Editing a minibinder against a reductase-activating protein

The target is a bacterial anaerobic ribonucleoside-triphosphate reductase-activating protein.

Target sequence: MLEIAGYIEESLTDGPGIRSVVFFQGCSRNCKDCHNKSINEKGKGKKITINECFNMIKKISNNKKITISGGEPLEQYNNLLKLTKKLYENKYDICIYTGNNLKEIPKELLYYINYIKVGYFDNKKTNVELNYYGSKNQKFYKIEKGEKICLKEI

Starting binder: NLRDRQVELKPMYPFNQPEPKWIIVLFLPFPEEEIIAGARRAIRERGLEIAEPKALEAIREAIAEARAEGLESVEVTFYKDPDYKPN

Structure prediction before any mutation:
């Protein structure tokens, strides 16, 4: 079962092109003023099957471009991998956002996705949720697949 | 395209509640007053049930903090204001 926080139908700023976004629930990263407190607490989301999540994605996506974001998707790795395999088999263009570093990303996952944004967010807020784009700690890669997987920073 | 827009306003639909969260992306290379004007237009065009002066204050704070960090954009998430009263 995946635990999912919610979705955006169309975003211009969550990866290349126009993309739907699915937010995974939960993150155990202990940052002082984490910007996604509402989606970081495990158990506050909805538990759904891989097939239910895929069917939701089919319903919301008009162009088969999807970004998986949220709390921390890699904390649900086995189900993340199952979902990305199913999306890949159905010709989806997949982007993943993660707070983990590139070295922490399982190689098998990279085979099934087209883009990955890595690195920890640093944000601060007092009375609203703030997310910062373009933090110096973040890097965005296109994943090119030939005889071996190559990452091109973009 | 994004170069011609000071803001992007988009709904995020949580699974555990019926109302969306509203996310506004602020593009910081624009002058602050242009960002504020764009945000005000977006809030009003969508008819968001939020206290606009409070929302714009939060946006000004986000711009200042993000610029201090050298960022090119910042994202602010709004909830329905329980104290909101429509005209």
């Amino acid at each position: 079962m995946l635990e999912i926080a919610g979705y955006i139908e169309e975003s211009l700023t969550d990866g290349p092109g126009i993309r739907s976004v699915v937010f995974f629930q939960g993150c155990s990263r202990n940052c002082k003023d984490c910007h996604n407190k509402s989606i970081n607490e495990k158990g506050k989301g909805k538990k759904i099957t891989i097939n239910e999540c895929f069917n939701m994605i089919k319903k919301i996506s008009n162009n088969k471009k999807i970004t998986i974001s949220g709390g921390e998707p890699l904390e649900q790795y086995n189900n993340l991998l199952k979902l990305t395999k199913k999306l890949y088999e159905n010709k989806y263009d997949i982007c993943i956002y993660t707070g983990n570093n590139l070295k922490e990303i399982p190689k098998e996952l990279l085979y099934y996705i087209n883009y990955i944004k890595v690195g920890y967010f640093d944000n601060k807020k007092t009375n609203v949720e703030l997310n910062y784009y373009g933090s110096k700690n973040q890097k965005f890669y296109k994943i090119e697949k030939g005889e071996k997987i190559c990452l091109k920073e973009i | 395209n994004l170069r011609d827009r000071q803001v992007e306003l988009k709904p995020m639909y949580p699974f555990n509640q019926p109302e969306p969260k509203w996310i506004i992306v602020l593009f910081l290379p624009f002058p602050e007053e242009e960002i504020i004007a764009g945000a005000r237009r977006a809030i009003r065009e969508r008819g968001l049930e939020i206290a606009e002066p409070k929302a714009l204050e939060a946006i000004r704070e986000a711009i200042a903090e993000a610029r201090a960090e050298g960022l090119e954009s910042v994202e602010v998430t709004f909830y329905k204001d329980p104290d909101y009263k429509p005209n």

Nothing here is measured in a lab: the structures and outcomes alike are computer predictions.

Q: Step 1 is L71A. The binder's loop residue Leu71 rests against target Tyr132 and Gly134. Would the edit disrupt predicted binding?

A: Yes, severely, so the starting binder remains the working design. Alanine keeps Tyr132 but loses Gly134, and binder Lys10 and Glu75 each lose a packing contact. The shorter side chain may support this pose less well.

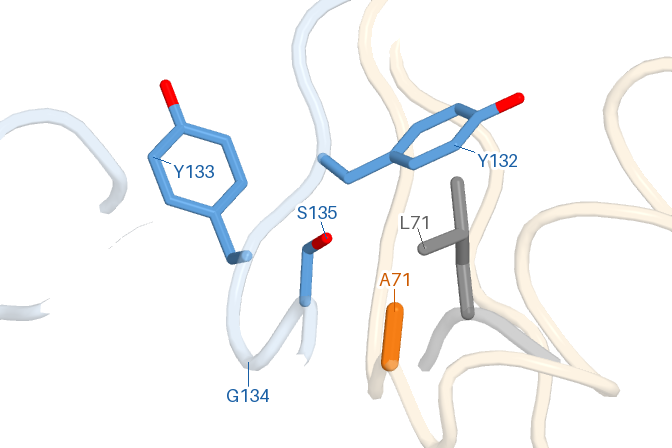
L71A near target Tyr132 and Gly134, with the old side chain gray, the new one orange and target residues blue. In every panel, a dashed line is a polar contact in that particular model; the description keeps to bonds found in a majority of the models.

Q: Step 2 combines P14L, K21R and N87Q. On the binder, Pro14 grazes target Ala5 and Gly6, Lys21 hydrogen-bonds to target Ser38, and Gln's predecessor Asn87 has no steady contact. Is the variant predicted to be affinity-enhancing, affinity-reducing or neutral?

A: Affinity-enhancing, and all three edits enter the working design. Leu14 packs against target Ala5 and Ile39, Arg21 only brushes target Asn36 and Ser38, and Gln87 stays free. Binder Leu71 loses target Gly134, so that contact is evidently dispensable. Leucine's hydrophobic packing is a plausible source of the gain, though it is not tested alone.

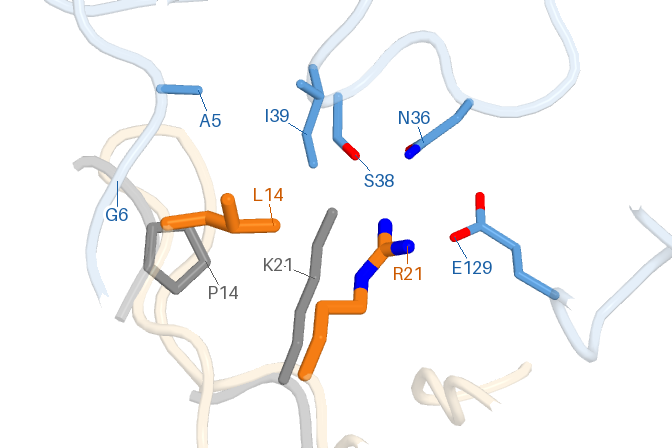
P14L and K21R near target Ala5, Asn36, Ser38 and Ile39.

Q: Step 3 is R21L, on the binder's second strand, where arginine lightly touches target Asn36 and Ser38. Does it leave predicted binding intact?

A: Yes, essentially untouched, and the working design keeps arginine. Leucine makes no steady contact, suggesting that position 21 contributes little in this pose.

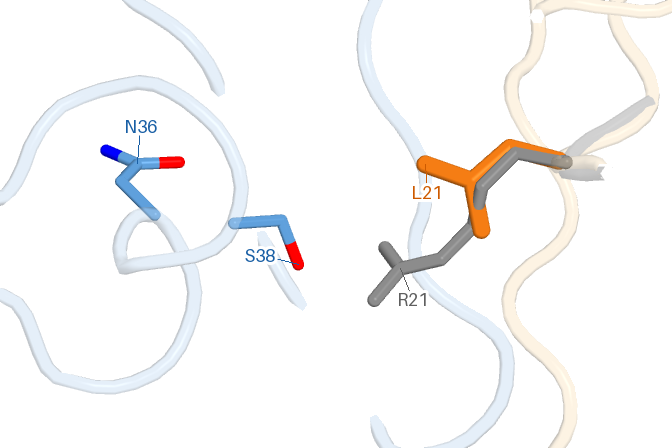
R21L near target Asn36 and Ser38.

Q: Step 4 pairs G38E with E75I. Binder Gly38, in the first helix, has no steady contact. Binder Glu75, on the third strand, packs and forms a backbone hydrogen bond with target Asn131, close to target Asp14. Any binding benefit?

A: Yes, a predicted benefit, and both edits are kept. The binder repositions, with Ile75 against Asn131 and Glu38 making no steady contact, while binder Glu69 gains a salt bridge to target Lys124. Removing a negative charge beside Asp14 probably relieves repulsion, although replacing glycine could also steady the helix.

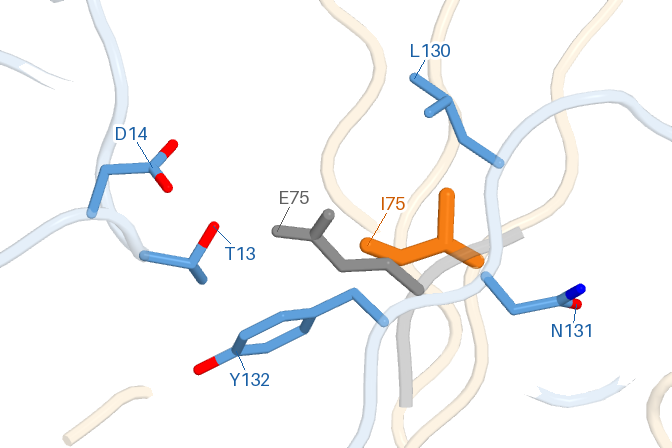
E75I near target Asp14 and Asn131.

Q: Step 5 makes N1D and S73T, at the binder's tip and on its third strand. Neither old residue holds a steady contact. If only predicted improvements qualify, does this variant?

A: It doesn't; predicted binding falls sharply, and the pair is dropped. Asp1 stays free and Thr73 grazes target Tyr133 in a shifted pose. Contacts are added elsewhere, which leaves the loss unexplained.

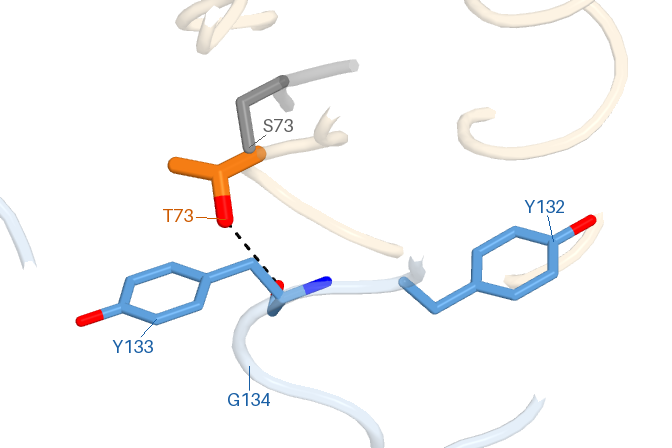
S73T near target Tyr133.

Q: Step 6 combines L71T, I75E and Y79L. Of these binder residues, only Ile75 has a steady partner, target Asn131. Is the modelled association less stable afterward?

A: Yes, and the working design stands. The pose moves, with Thr71 against target Tyr133 and Leu79 against target Asn127. Glu75 hydrogen-bonds to Asn131 but again sits near target Asp14. Repulsion would fit both this step and step 4, though neither isolates it.

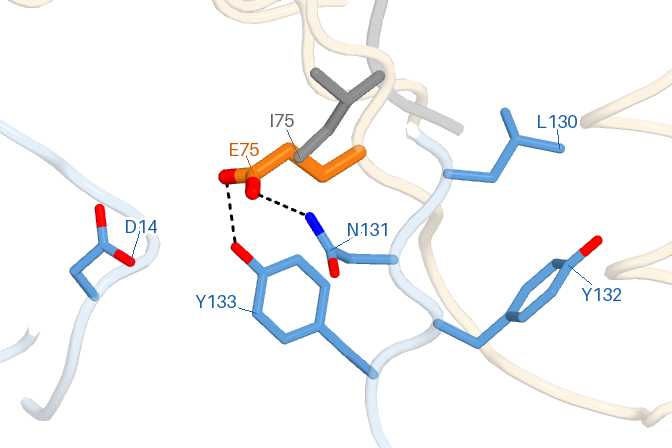
I75E near target Asp14 and Asn131.

Q: Step 7 pairs R5Y with Y13R. Binder Arg5 lies against target Leu12, while binder Tyr13, on the first strand, packs against target Tyr7 and pairs with its backbone. Would these edits disrupt predicted binding?

A: Yes, badly, and neither is kept. In the altered pose, Arg13 preserves both interactions with Tyr7, but Tyr5 loses Leu12. Either that loss or a poorer match between arginine and the aromatic ring could be responsible.

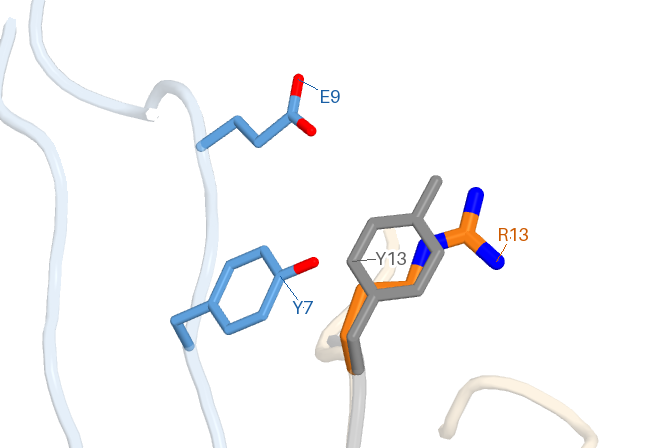
Y13R near target Tyr7 and Glu9.

Q: Step 8 pairs L2E with Y13F. Binder Leu2 sits against target Leu12 and Thr13, and binder Tyr13 against target Tyr7. Is the predicted effect affinity-enhancing, affinity-reducing or neutral?

A: Strongly affinity-reducing, so both are discarded. The pose shifts, and Phe13 keeps tyrosine's contacts while Glu2 holds none. A charge probably suits this leucine-bearing patch poorly, though the missing hydroxyl at position 13 may matter too.

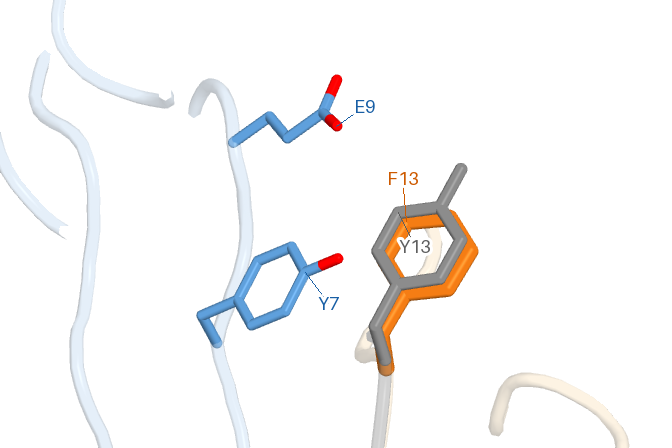
Y13F near target Tyr7 and Glu9.

Q: Step 9 combines L2Y, F15Y and R21Q. Binder Leu2 touches target Leu12 and Thr13. Binder Phe15 nestles among target Ile4, Ala5, Gly6, Tyr7, Lys46 and Met56. Binder Arg21 now hydrogen-bonds to target Asn36 and Ser38. Does predicted binding stay intact?

A: No, it is impaired, and the edits are set aside. Both tyrosines keep their predecessors' partners in a shifted pose, but Gln21 merely brushes Ser38. The lost hydrogen bonds may be the cost, or Tyr15's hydroxyl may suit its largely nonpolar surroundings poorly.

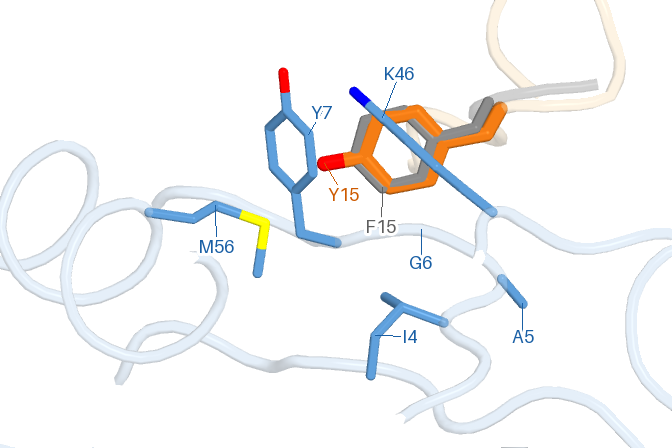
F15Y among target Ile4, Tyr7, Lys46 and Met56.

Q: Step 10 pairs K10H with E69R. Binder Lys10 packs against target Ile8 and Ser11, hydrogen-bonds to Ser11 and Thr13, and forms a salt bridge with Asp14. Binder Glu69 bridges to target Lys124. Any predicted benefit?

A: None. The pair is a large liability and is dropped. His10 bonds only to the backbone of target Glu10, and Arg69 lies against target Tyr132. As the binder moves, its Glu8 loses hydrogen bonds to target Leu12 and Thr13. Histidine, shorter and mostly uncharged, probably cannot sustain lysine's network, though the charge reversal at 69 may contribute.

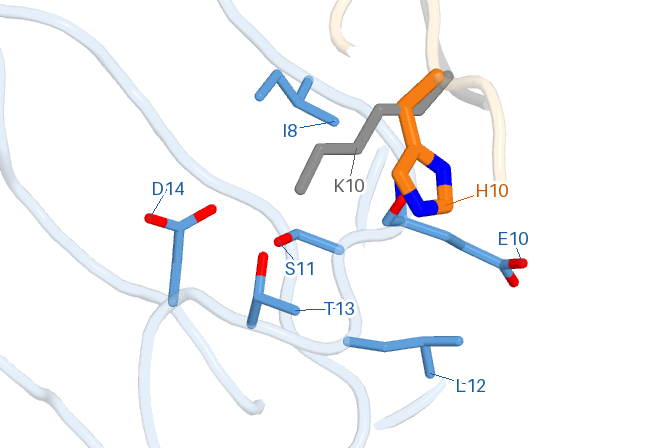
K10H near target Glu10, Ser11, Thr13 and Asp14.

Q: Step 11 makes E65G, in the binder's second helix, and L71F, in the following loop. Neither old residue now has a steady contact. Does the variant qualify as a predicted improvement?

A: It doesn't; modelled binding goes down, so it is not adopted. Phe71 reaches target Tyr132 and Gly134, and Gly65 grazes Tyr132. Despite added contacts, the shifted pose fares worse, perhaps because glycine loosens the helix.

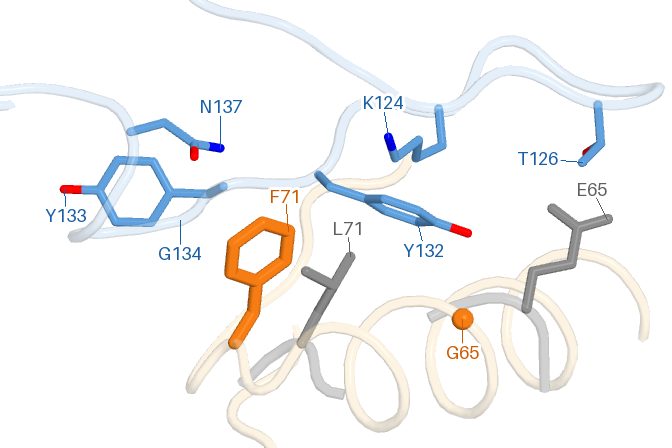
E65G and L71F near target Tyr132 and Gly134.

Q: Step 12 makes R21T and F27T on the binder's second strand. Arg21 hydrogen-bonds to target Asn36 and Ser38, and Phe27 leans on target Thr13. Is the predicted association less stable afterward?

A: Yes, and the working design keeps both old residues. The pose changes and neither threonine holds a contact. Both are probably too short, but their shares of the loss cannot be separated.

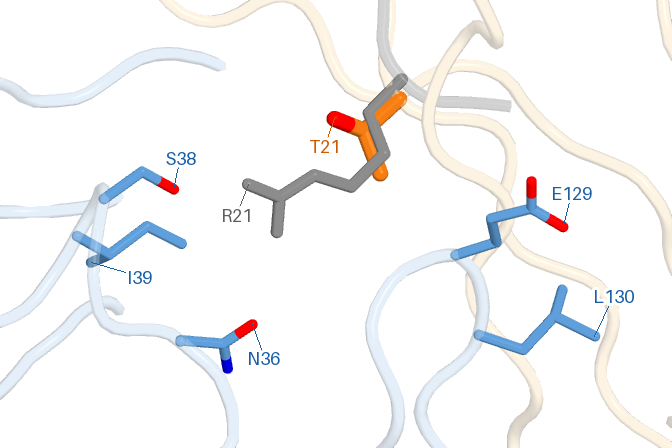
R21T near target Asn36 and Ser38.

Q: Step 13 puts K10M, P11E and Y13R into the binder's first strand. Lys10 engages target Ile8, Ser11, Thr13 and Asp14, Pro11 grazes target Tyr7 and Ile8, and Tyr13 pairs with Tyr7. Would this disrupt predicted binding?

A: Yes, heavily, and all three are dropped. Glu11 and Arg13 retain the old contacts, but Met10 only packs against Ser11. The binder shifts, and its Glu8 again loses its hydrogen bonds. Methionine's length without charge seems insufficient, although Y13R also appears in step 7's large loss.

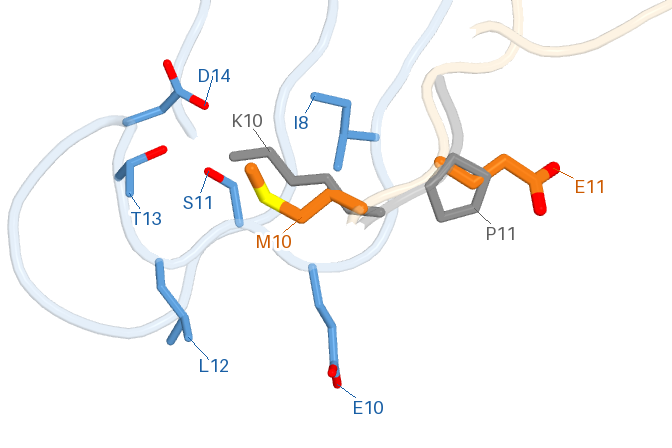
K10M and P11E near target Ile8, Ser11, Thr13 and Asp14.

Q: Step 14 is S73T alone, where the binder's serine has no steady partner. Is the prediction affinity-enhancing, affinity-reducing or neutral?

A: Affinity-reducing, so serine stays. Thr73 packs against target Tyr133, and binder Ala66, Leu71 and Val74 meet target Tyr132, while binder Glu69 loses its salt bridge. The extra methyl may nudge the binder into a poorer pose, which could explain part of step 5.

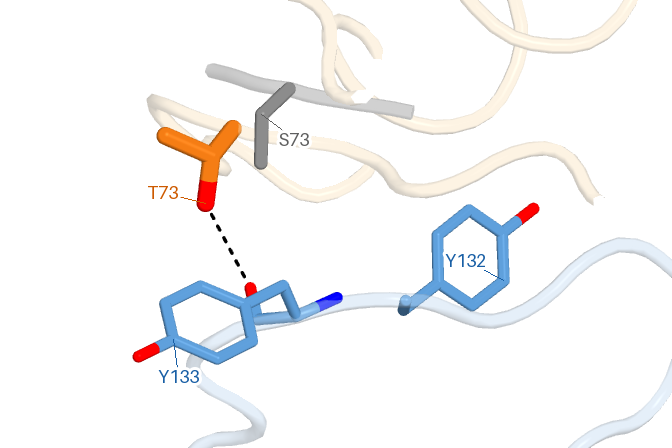
S73T near target Tyr132 and Tyr133.

Q: Step 15 is F30H, in a binder loop with no steady target contact at this position. Does it leave predicted binding intact?

A: Yes, and it improves it, so His30 joins the working design. Histidine makes no steady contact either, and binder Glu69 loses its bridge to target Lys124, which therefore looks inessential. The contacts do not explain this gain.

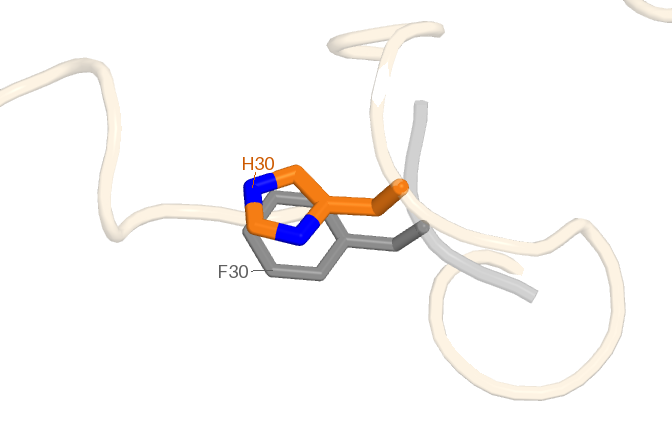
F30H, with no target residue close enough to be drawn.

Q: Step 16 combines E8Q, L14W and Q17E. Binder Glu8 packs against target Leu12 and hydrogen-bonds to its backbone and to Thr13. Binder Leu14 touches target Ala5 and Ile39, and binder Gln17 brushes target Ser38. Any predicted benefit?

A: None. They are a serious liability and are left out. Gln8 keeps Leu12 but loses Thr13, Trp14 additionally reaches target Asn36, and Glu17 has no steady contact. Binder Met12, Asn16 and Arg21 lose contacts with target Ile39, Ser38 and Asn36, respectively. Bulky tryptophan may crowd that patch, though the lost Thr13 bond could also count.

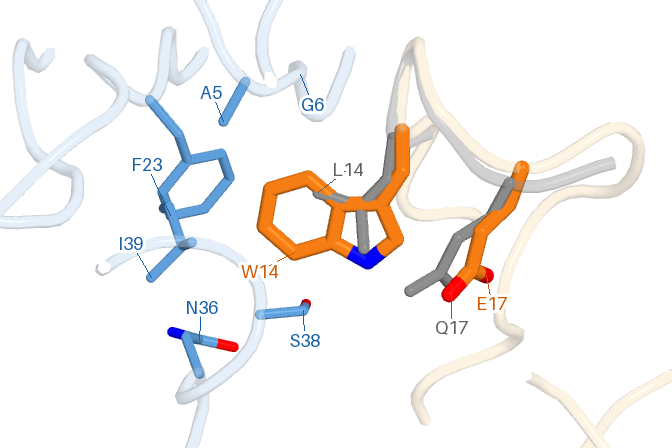
L14W and Q17E near target Ala5, Asn36, Ser38 and Ile39.

Q: Step 17 is A58R, where the alanine in the binder's second helix has no steady contact. Does it qualify as a predicted improvement?

A: It doesn't; predicted binding is flat, and alanine stays. Arginine finds no steady partner either, probably remaining in solvent.

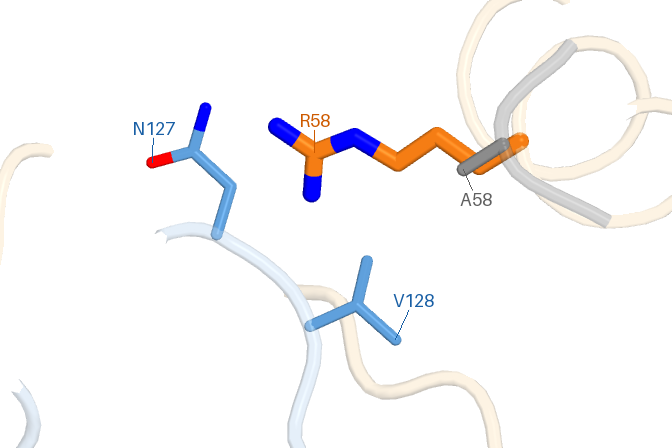
A58R near target Asn127 and Val128.

The best design overall comes from step 15 and carries P14L, K21R, F30H, G38E, E75I and N87Q. Its modelled interface is confident, and its predicted binding is far better than the starting binder's.

Final binder: NLRDRQVELKPMYLFNQPEPRWIIVLFLPHPEEEIIAEARRAIRERGLEIAEPKALEAIREAIAEARAEGLESVIVTFYKDPDYKPQ

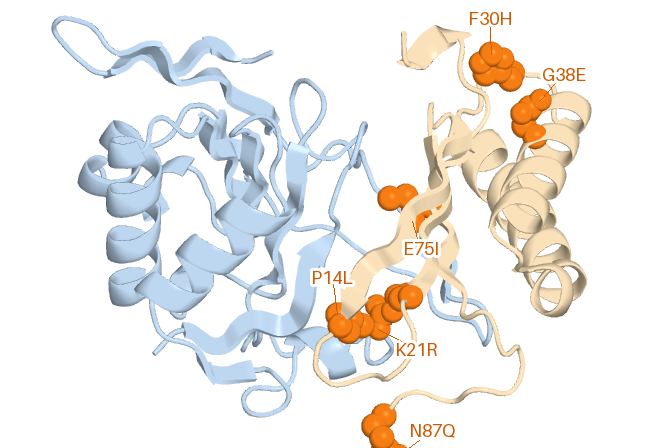
The final complex, with the target pale blue, the binder pale orange and side chains that differ from the start as orange spheres.

For this target, the predictions favor an interface built around the binder's first strand, with backbone pairing to target Tyr7 and Ala5. Binder Lys10 supplies a long, positive side chain for target Ser11, Thr13 and Asp14, beside the hydrogen-bonding binder Glu8. Binder Met12 and Leu14 provide moderate hydrophobic bulk against target Ile39, while aromatic Tyr13 and Phe15 cover target Tyr7 and the Ile4–Met56 patch. Binder Leu2, Arg5 and Phe27 pack around target Leu12 and Thr13, and binder Asn16 and Arg21 hydrogen-bond around target Ser38.

The predictions disfavor threonine at binder position 73 and, in the starting pose, alanine at 71. More tentatively, because these edits come in groups, they argue against an acid at 2 or 75, losing the charge at 10, arginine at 13 and tryptophan at 14. Extra contacts around target Tyr132 and Tyr133 do not by themselves bring better predicted binding.